Designing a minibinder for Cmr5

The target is the bacterial CRISPR type III-B/RAMP module-associated protein Cmr5.

Target sequence: MAHEQPINLDAIAAGAGFEIAGKVFQKSEKKDVNWITKSLGVLQEQGVYAFFLYLKAQNKHVTEALSEHAASLLGQQGINILGSGDILDEIRGGLAKDIDKLLLGHSVLTQALIYARYHAKALPDSKAPTGEEDTP

Starting binder sequence: SKAEKILRYARRNFDSESLEELSRASENQLNAYLRLEDGDGDDDEVDRAFEELKRAIRRFKERYSGSGLSSRELLVIAEAIALAIIYLLLN

Nothing here was measured: every structure and every effect on binding is a computer prediction.

1. Does L90N make this binder stickier to the target? Prediction: yes, stickier. L90, on the binder's fourth helix, only grazes target R92, and asparagine keeps no lasting contact. Elsewhere, binder F50 picks up target V42, while binder E79 loses target L102. A polar residue may suit this barely buried position, though the contacts offer no clear explanation. L90N is carried forward.

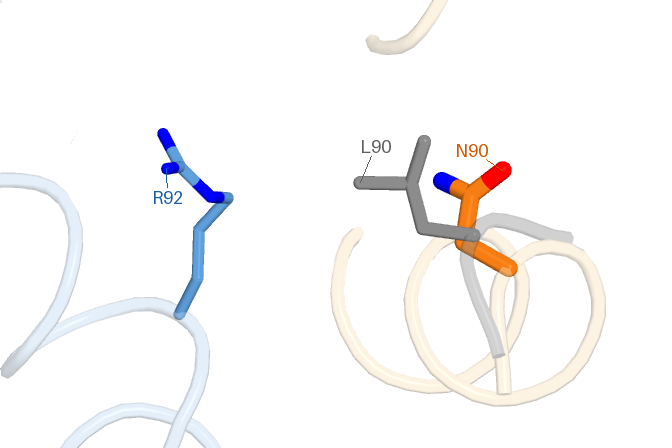
L90N near target R92, with the old side chain in gray, the new one in orange and target residues in blue. Here and below, any dashes link polar atoms that lie close in one sampled model; some don't hold up in repeat predictions, and the text doesn't count them.

2. Can I order Q29A without worrying about losing binding? Prediction: no, binding likely drops sharply. Q29, on the binder's second helix, hydrogen-bonds to target Q46 and rests against target L53. Alanine cannot form that bond and hardly reaches L53, and binder F50 also loses target V42. Glutamine's length and amide tip both seem useful here, so Q29 stays.

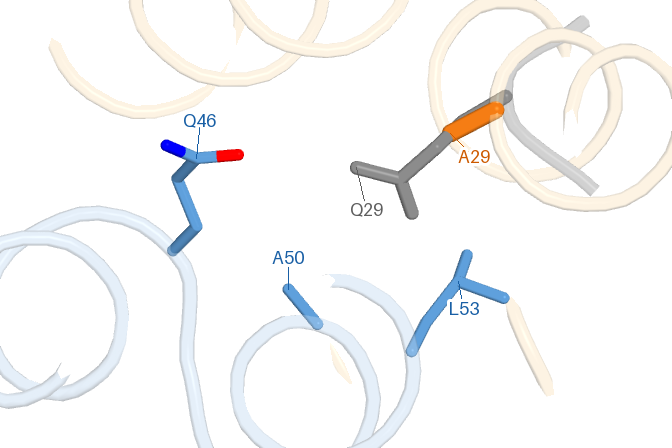
Q29A with target Q46, A50 and L53.

3. Suppose K2E were introduced into the binder. What would happen to its binding? Prediction: probably little change at all. Lysine and glutamate at this spot on the first helix both lie against target K97. Reversing the charge beside a lysine might look attractive, but no salt bridge appears, and the best design so far keeps K2.

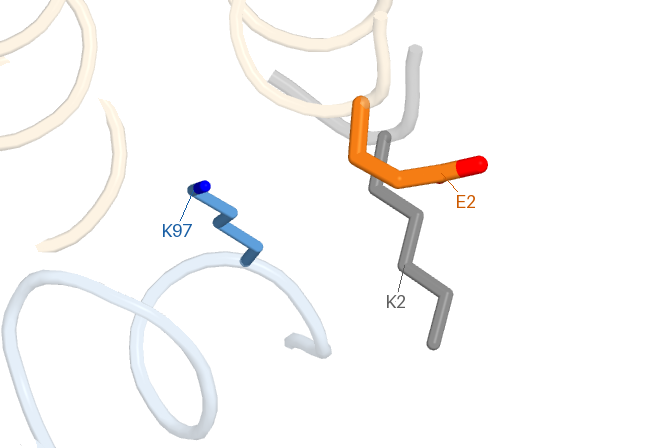
K2E beside target K97.

4. Is it true that K2D and E79L together would leave binding unaffected? Prediction: no, binding would drop steeply. The variant has no reliable bound pose. Before the change, binder K2 touches target K97, and E79, on the fourth helix, hydrogen-bonds to the backbone of target V48, Y49 and A50. Leucine's side chain cannot make such bonds, which makes E79L the likelier cause, although the pair does not separate the two effects. Neither is kept.

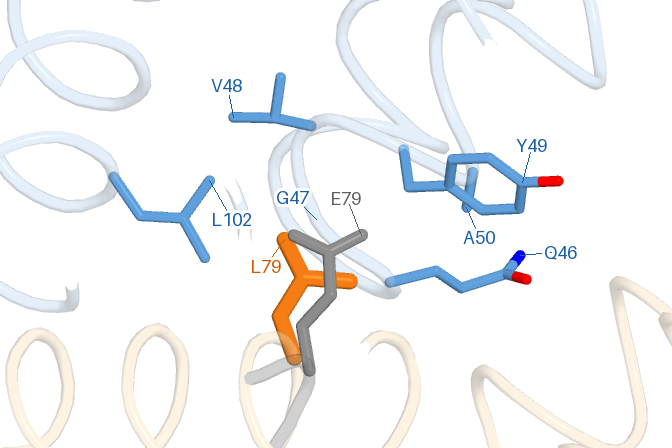
E79L, with the variant laid onto the earlier design's pose, among target Q46, G47, V48, Y49, A50 and L102.

5. Would the E79D variant bind the target less well than the best design so far? Prediction: yes, much less well. Aspartate keeps the charge but is one carbon shorter. It still touches target G47 and bonds to the V48 backbone, but loses the bonds to Y49 and A50. Binder I6 and Y87 also come away from target K97. Backbone NH groups at the start of a helix welcome a carboxylate, and glutamate apparently has the reach these ones need. E79 stays.

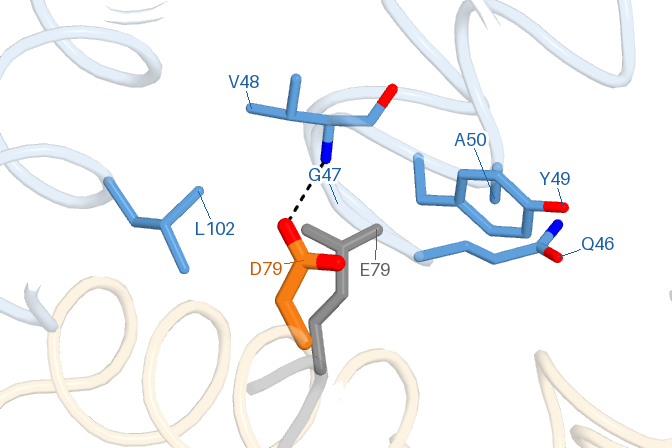
E79D with target Q46, G47, V48, Y49, A50 and L102.

6. Do Y33I and V76W together make this binder stickier? Prediction: no, far less sticky. No dependable complex emerges. Y33, on the binder's second helix, had covered target L53, K56 and A57, while V76, on the fourth, had nestled against target L102, L103 and H106. Isoleucine gives up the broad ring, and tryptophan may be too bulky for valine's place. Either could be responsible, and both are discarded.

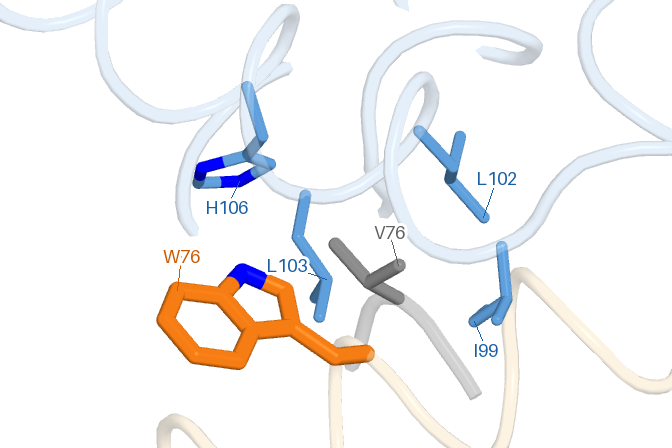
V76W with target I99, L102, L103 and H106.

7. Can I order I57V with Y87D without worrying about losing binding? Prediction: yes, binding should improve. On the binder's third helix, I57 leans on target Q46, whereas valine only brushes E45. On the fourth, aspartate replaces tyrosine's hydrogen bond and packing against target K97 with a salt bridge. That charge pairing is a plausible source of the gain, but neither substitution is tested alone. Both join L90N in the best design so far.

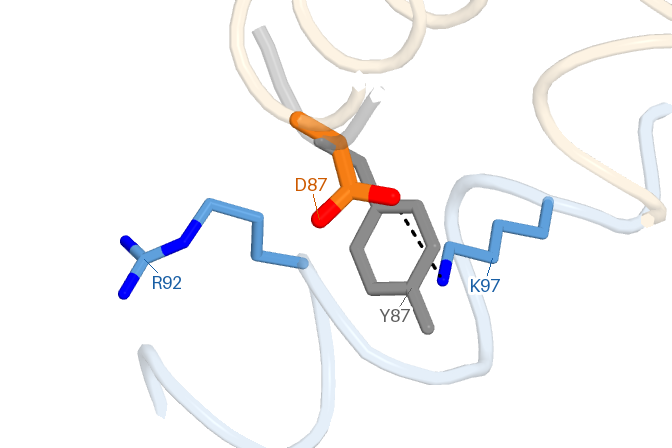
Y87D with target R92 and K97.

8. Suppose L30K and Y33S were introduced into the binder. What would happen to its binding? Prediction: it would probably weaken a great deal. Both sit on the second helix. L30 lightly touches target Y49, L53 and R92, and lysine just skims L53. Y33 spans target L53, K56, A57 and L88, of which serine retains only L53. Losing the ring's coverage could explain the drop, though a new charge near hydrophobic residues may contribute. Neither is adopted.

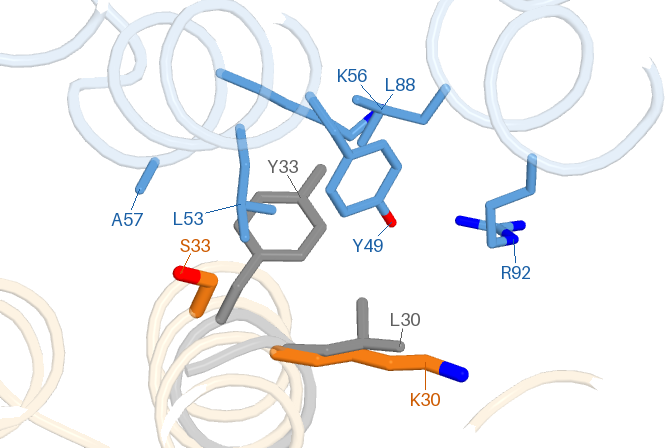
Y33S and L30K with target Y49, L53, K56, A57, L88 and R92.

9. Is it true that F50Y would leave binding unaffected? Prediction: no, binding would fall substantially. F50, on the binder's third helix, fits against target V42, L53 and Y54. Tyrosine keeps the backbone hydrogen bond to target Q46 and lies against that residue, but loses the hydrophobic cluster. This pocket seems to have no room or partner for an added hydroxyl, so F50 remains.

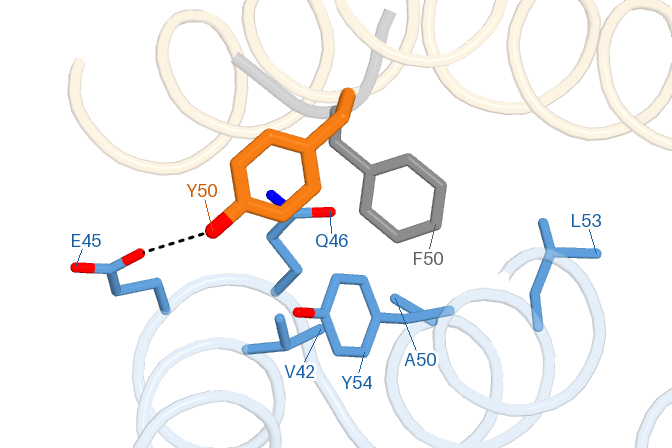
F50Y with target V42, E45, Q46, A50, L53 and Y54.

10. Would the Q29R variant bind less well than the best design so far? Prediction: yes, less well. Arginine reaches target A50 and L53 but lacks glutamine's hydrogen bond to Q46. Binder Y33, L36 and A80 also lose their contacts with target L88, A57 and I99, respectively. Alanine and arginine both forfeit the Q46 bond, which suggests that filling the space is not enough. Q29 is retained.

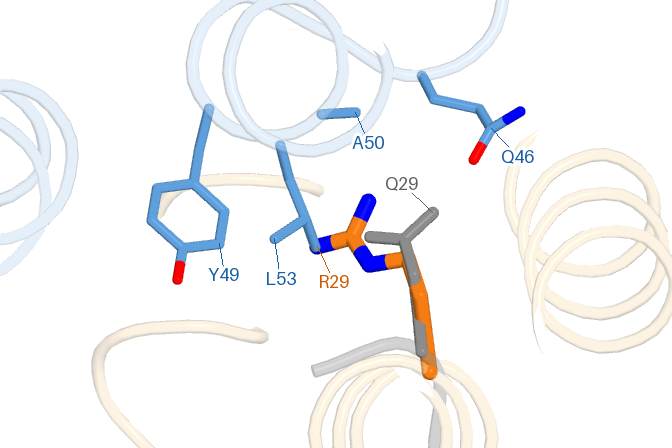
Q29R with target Q46, Y49, A50 and L53.

11. Do K2L and L75Y together make this binder stickier? Prediction: no, much less sticky. The variant cannot be placed on the target with confidence. In the best design so far, K2 touches target K97, and L75, on the fourth helix, tucks between target Q44, Q46, G47 and H106. Position 2 has already tolerated glutamate, so crowding by the tyrosine is a reasonable suspicion, though K2L is not ruled out. Both are dropped.

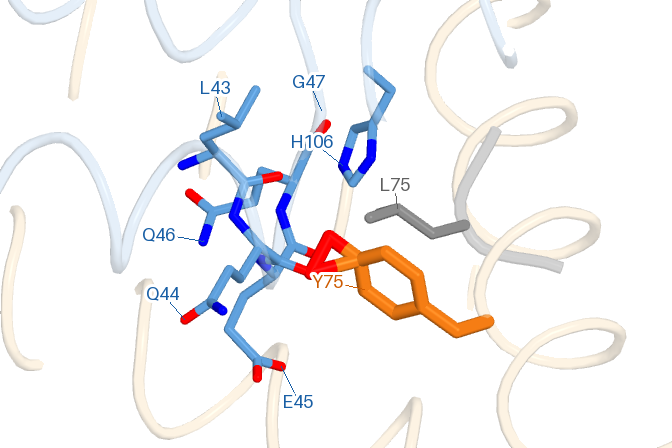
L75Y with target L43, Q44, E45, Q46, G47 and H106.

12. Can I order L75M without worrying about losing binding? Prediction: yes, binding should hold steady. Methionine gives up leucine's contact with target Q44 but keeps Q46, G47 and H106. A flexible hydrophobic chain of similar size appears to fit the same space. With no clear gain, L75 stays.

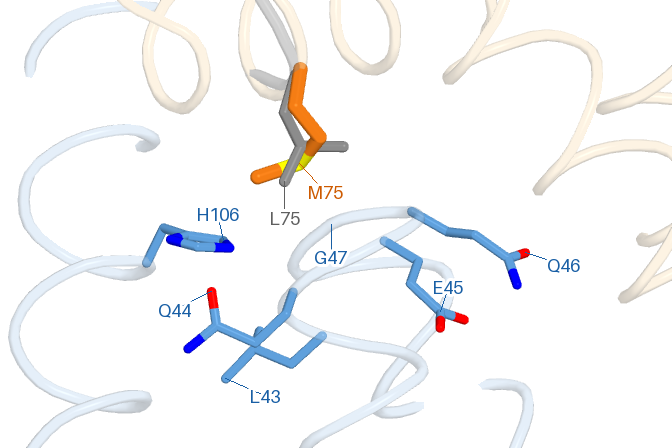
L75M with target L43, Q44, E45, Q46, G47 and H106.

13. Suppose K54R were introduced into the binder. What would happen to its binding? Prediction: probably very little. K54, on the third helix, runs alongside target E45 and Q46 and forms a salt bridge with E45. Arginine keeps the packing and the positive charge, although the bridge is no longer seen, so that exact pairing seems dispensable. The design keeps K54.

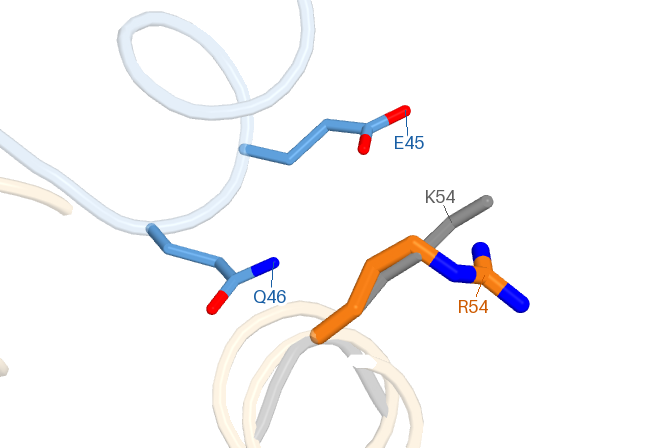
K54R beside target E45 and Q46.

14. Is it true that L75F would leave binding unaffected? Prediction: no, binding would drop sharply. This substitution alone leaves the binder without a credible pose. Leucine and methionine both fit between target G47 and H106, so a rigid aromatic ring is probably the wrong shape for the gap. That also strengthens the suspicion about L75Y. Leucine remains.

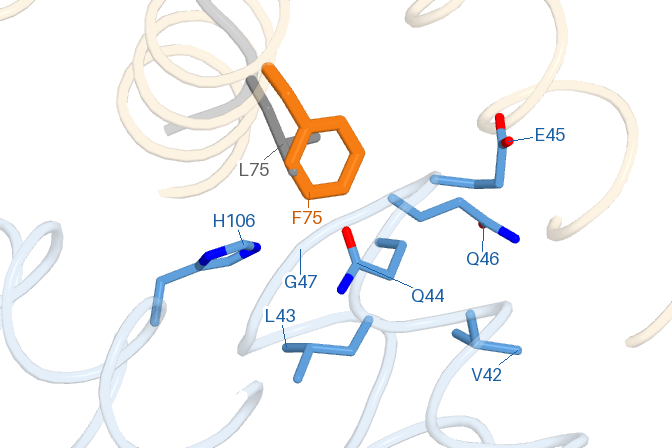
L75F with target V42, L43, Q44, E45, Q46, G47 and H106.

15. Would a variant with L75K and E79D bind less well than the best design so far? Prediction: yes, far less well. Its placement on the target is too uncertain to read contacts from. Lysine would put a charge in leucine's snug spot by target G47 and H106, and aspartate shortens the side chain that grips the target backbone. E79D was already very damaging alone, so this says little about lysine itself. Neither is carried forward.

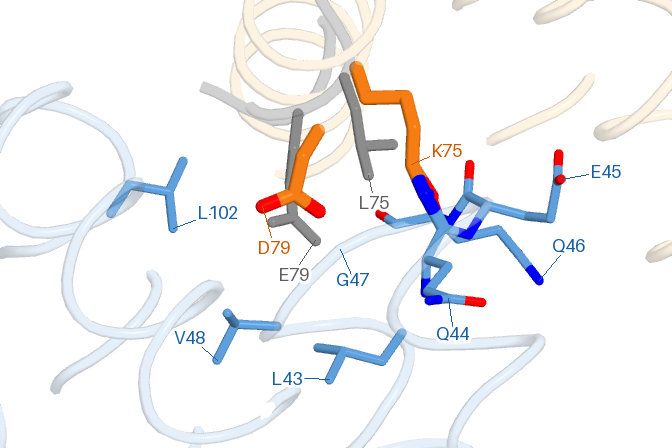
E79D and L75K with target L43, Q44, E45, Q46, G47, V48 and L102.

16. Does A80M make this binder stickier? Prediction: no, about equally sticky. A80, on the fourth helix, touches only target I99. Methionine spreads across target A96, K97, D98, I99 and L102, while binder V76 loses target H106. The extra contact may be offset by that loss or by the cost of pinning down a flexible chain. A80 stays.

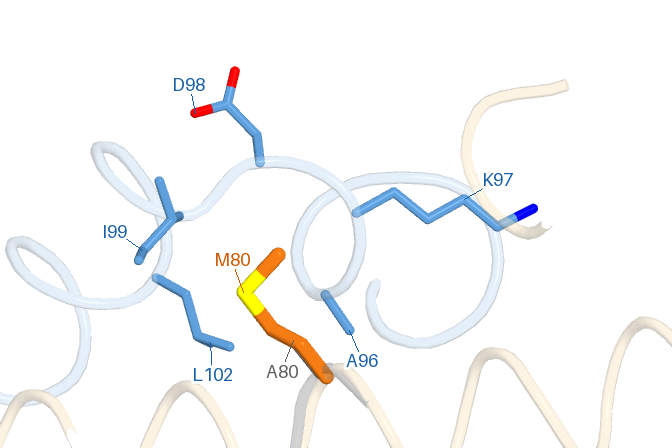
A80M with target A96, K97, D98, I99 and L102.

17. Can I order K54L without worrying about losing binding? Prediction: no, binding likely drops a long way. Leucine still lies against target E45 and Q46. Binder R58 takes over the salt bridge to E45, and binder Y33 loses target L88. Since arginine was tolerated at 54 without a bridge, the position seems to favor a long, positive side chain beside these polar residues, rather than one particular bond. K54 is kept.

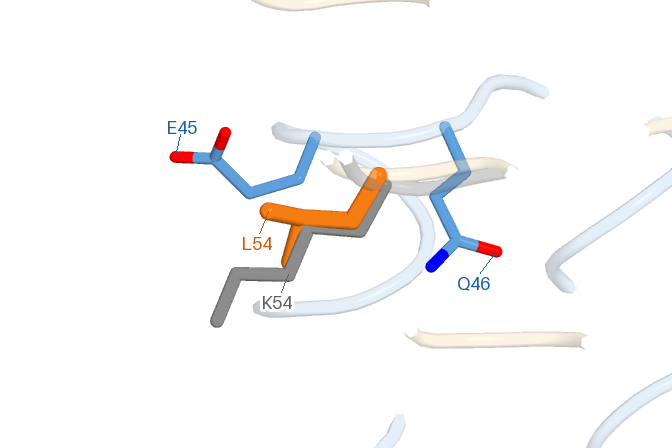
K54L beside target E45 and Q46.

The best design overall comes from variant 7 and carries I57V, Y87D and L90N. It is predicted to bind far better than the starting design, with a confidently modelled interface.

Final binder sequence: SKAEKILRYARRNFDSESLEELSRASENQLNAYLRLEDGDGDDDEVDRAFEELKRAVRRFKERYSGSGLSSRELLVIAEAIALAIIDLLNN

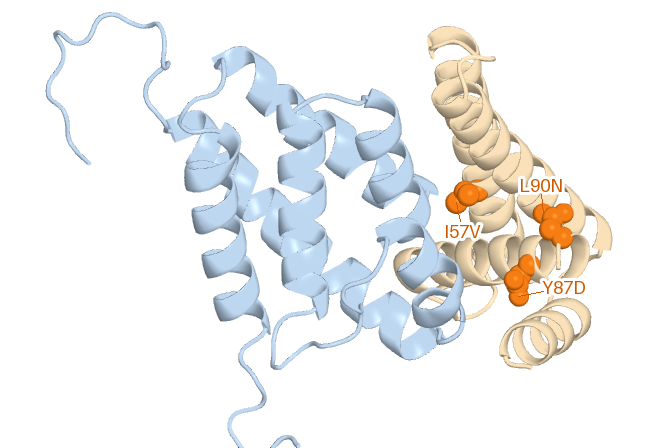
The final complex, with the target in pale blue, the binder in pale orange and the side chains that differ from the start as orange spheres.

So what does Cmr5 want from a binder? The predictions favor glutamate at binder position 79, long enough to reach the backbone of target V48, Y49 and A50. They favor glutamine at 29 to bond with target Q46, phenylalanine at 50 against target V42, L53 and Y54, leucine or methionine at 75 between target G47 and H106, and lysine or arginine at 54 beside target E45.

The evidence is less direct for keeping the binder's Y33 over target L53 and its small V76 against target L102, L103 and H106, because those positions change only in pairs. The same caution applies to D87 opposite target K97, which arrives together with V57. At the edge of the interface, asparagine is preferred to leucine at 90, while glutamate at 2 and methionine at 80 make little predicted difference.

The predictions argue against shortening E79, swapping Q29 for alanine or arginine, adding a hydroxyl to F50, putting an aromatic ring at 75, or replacing the charge at 54 with leucine.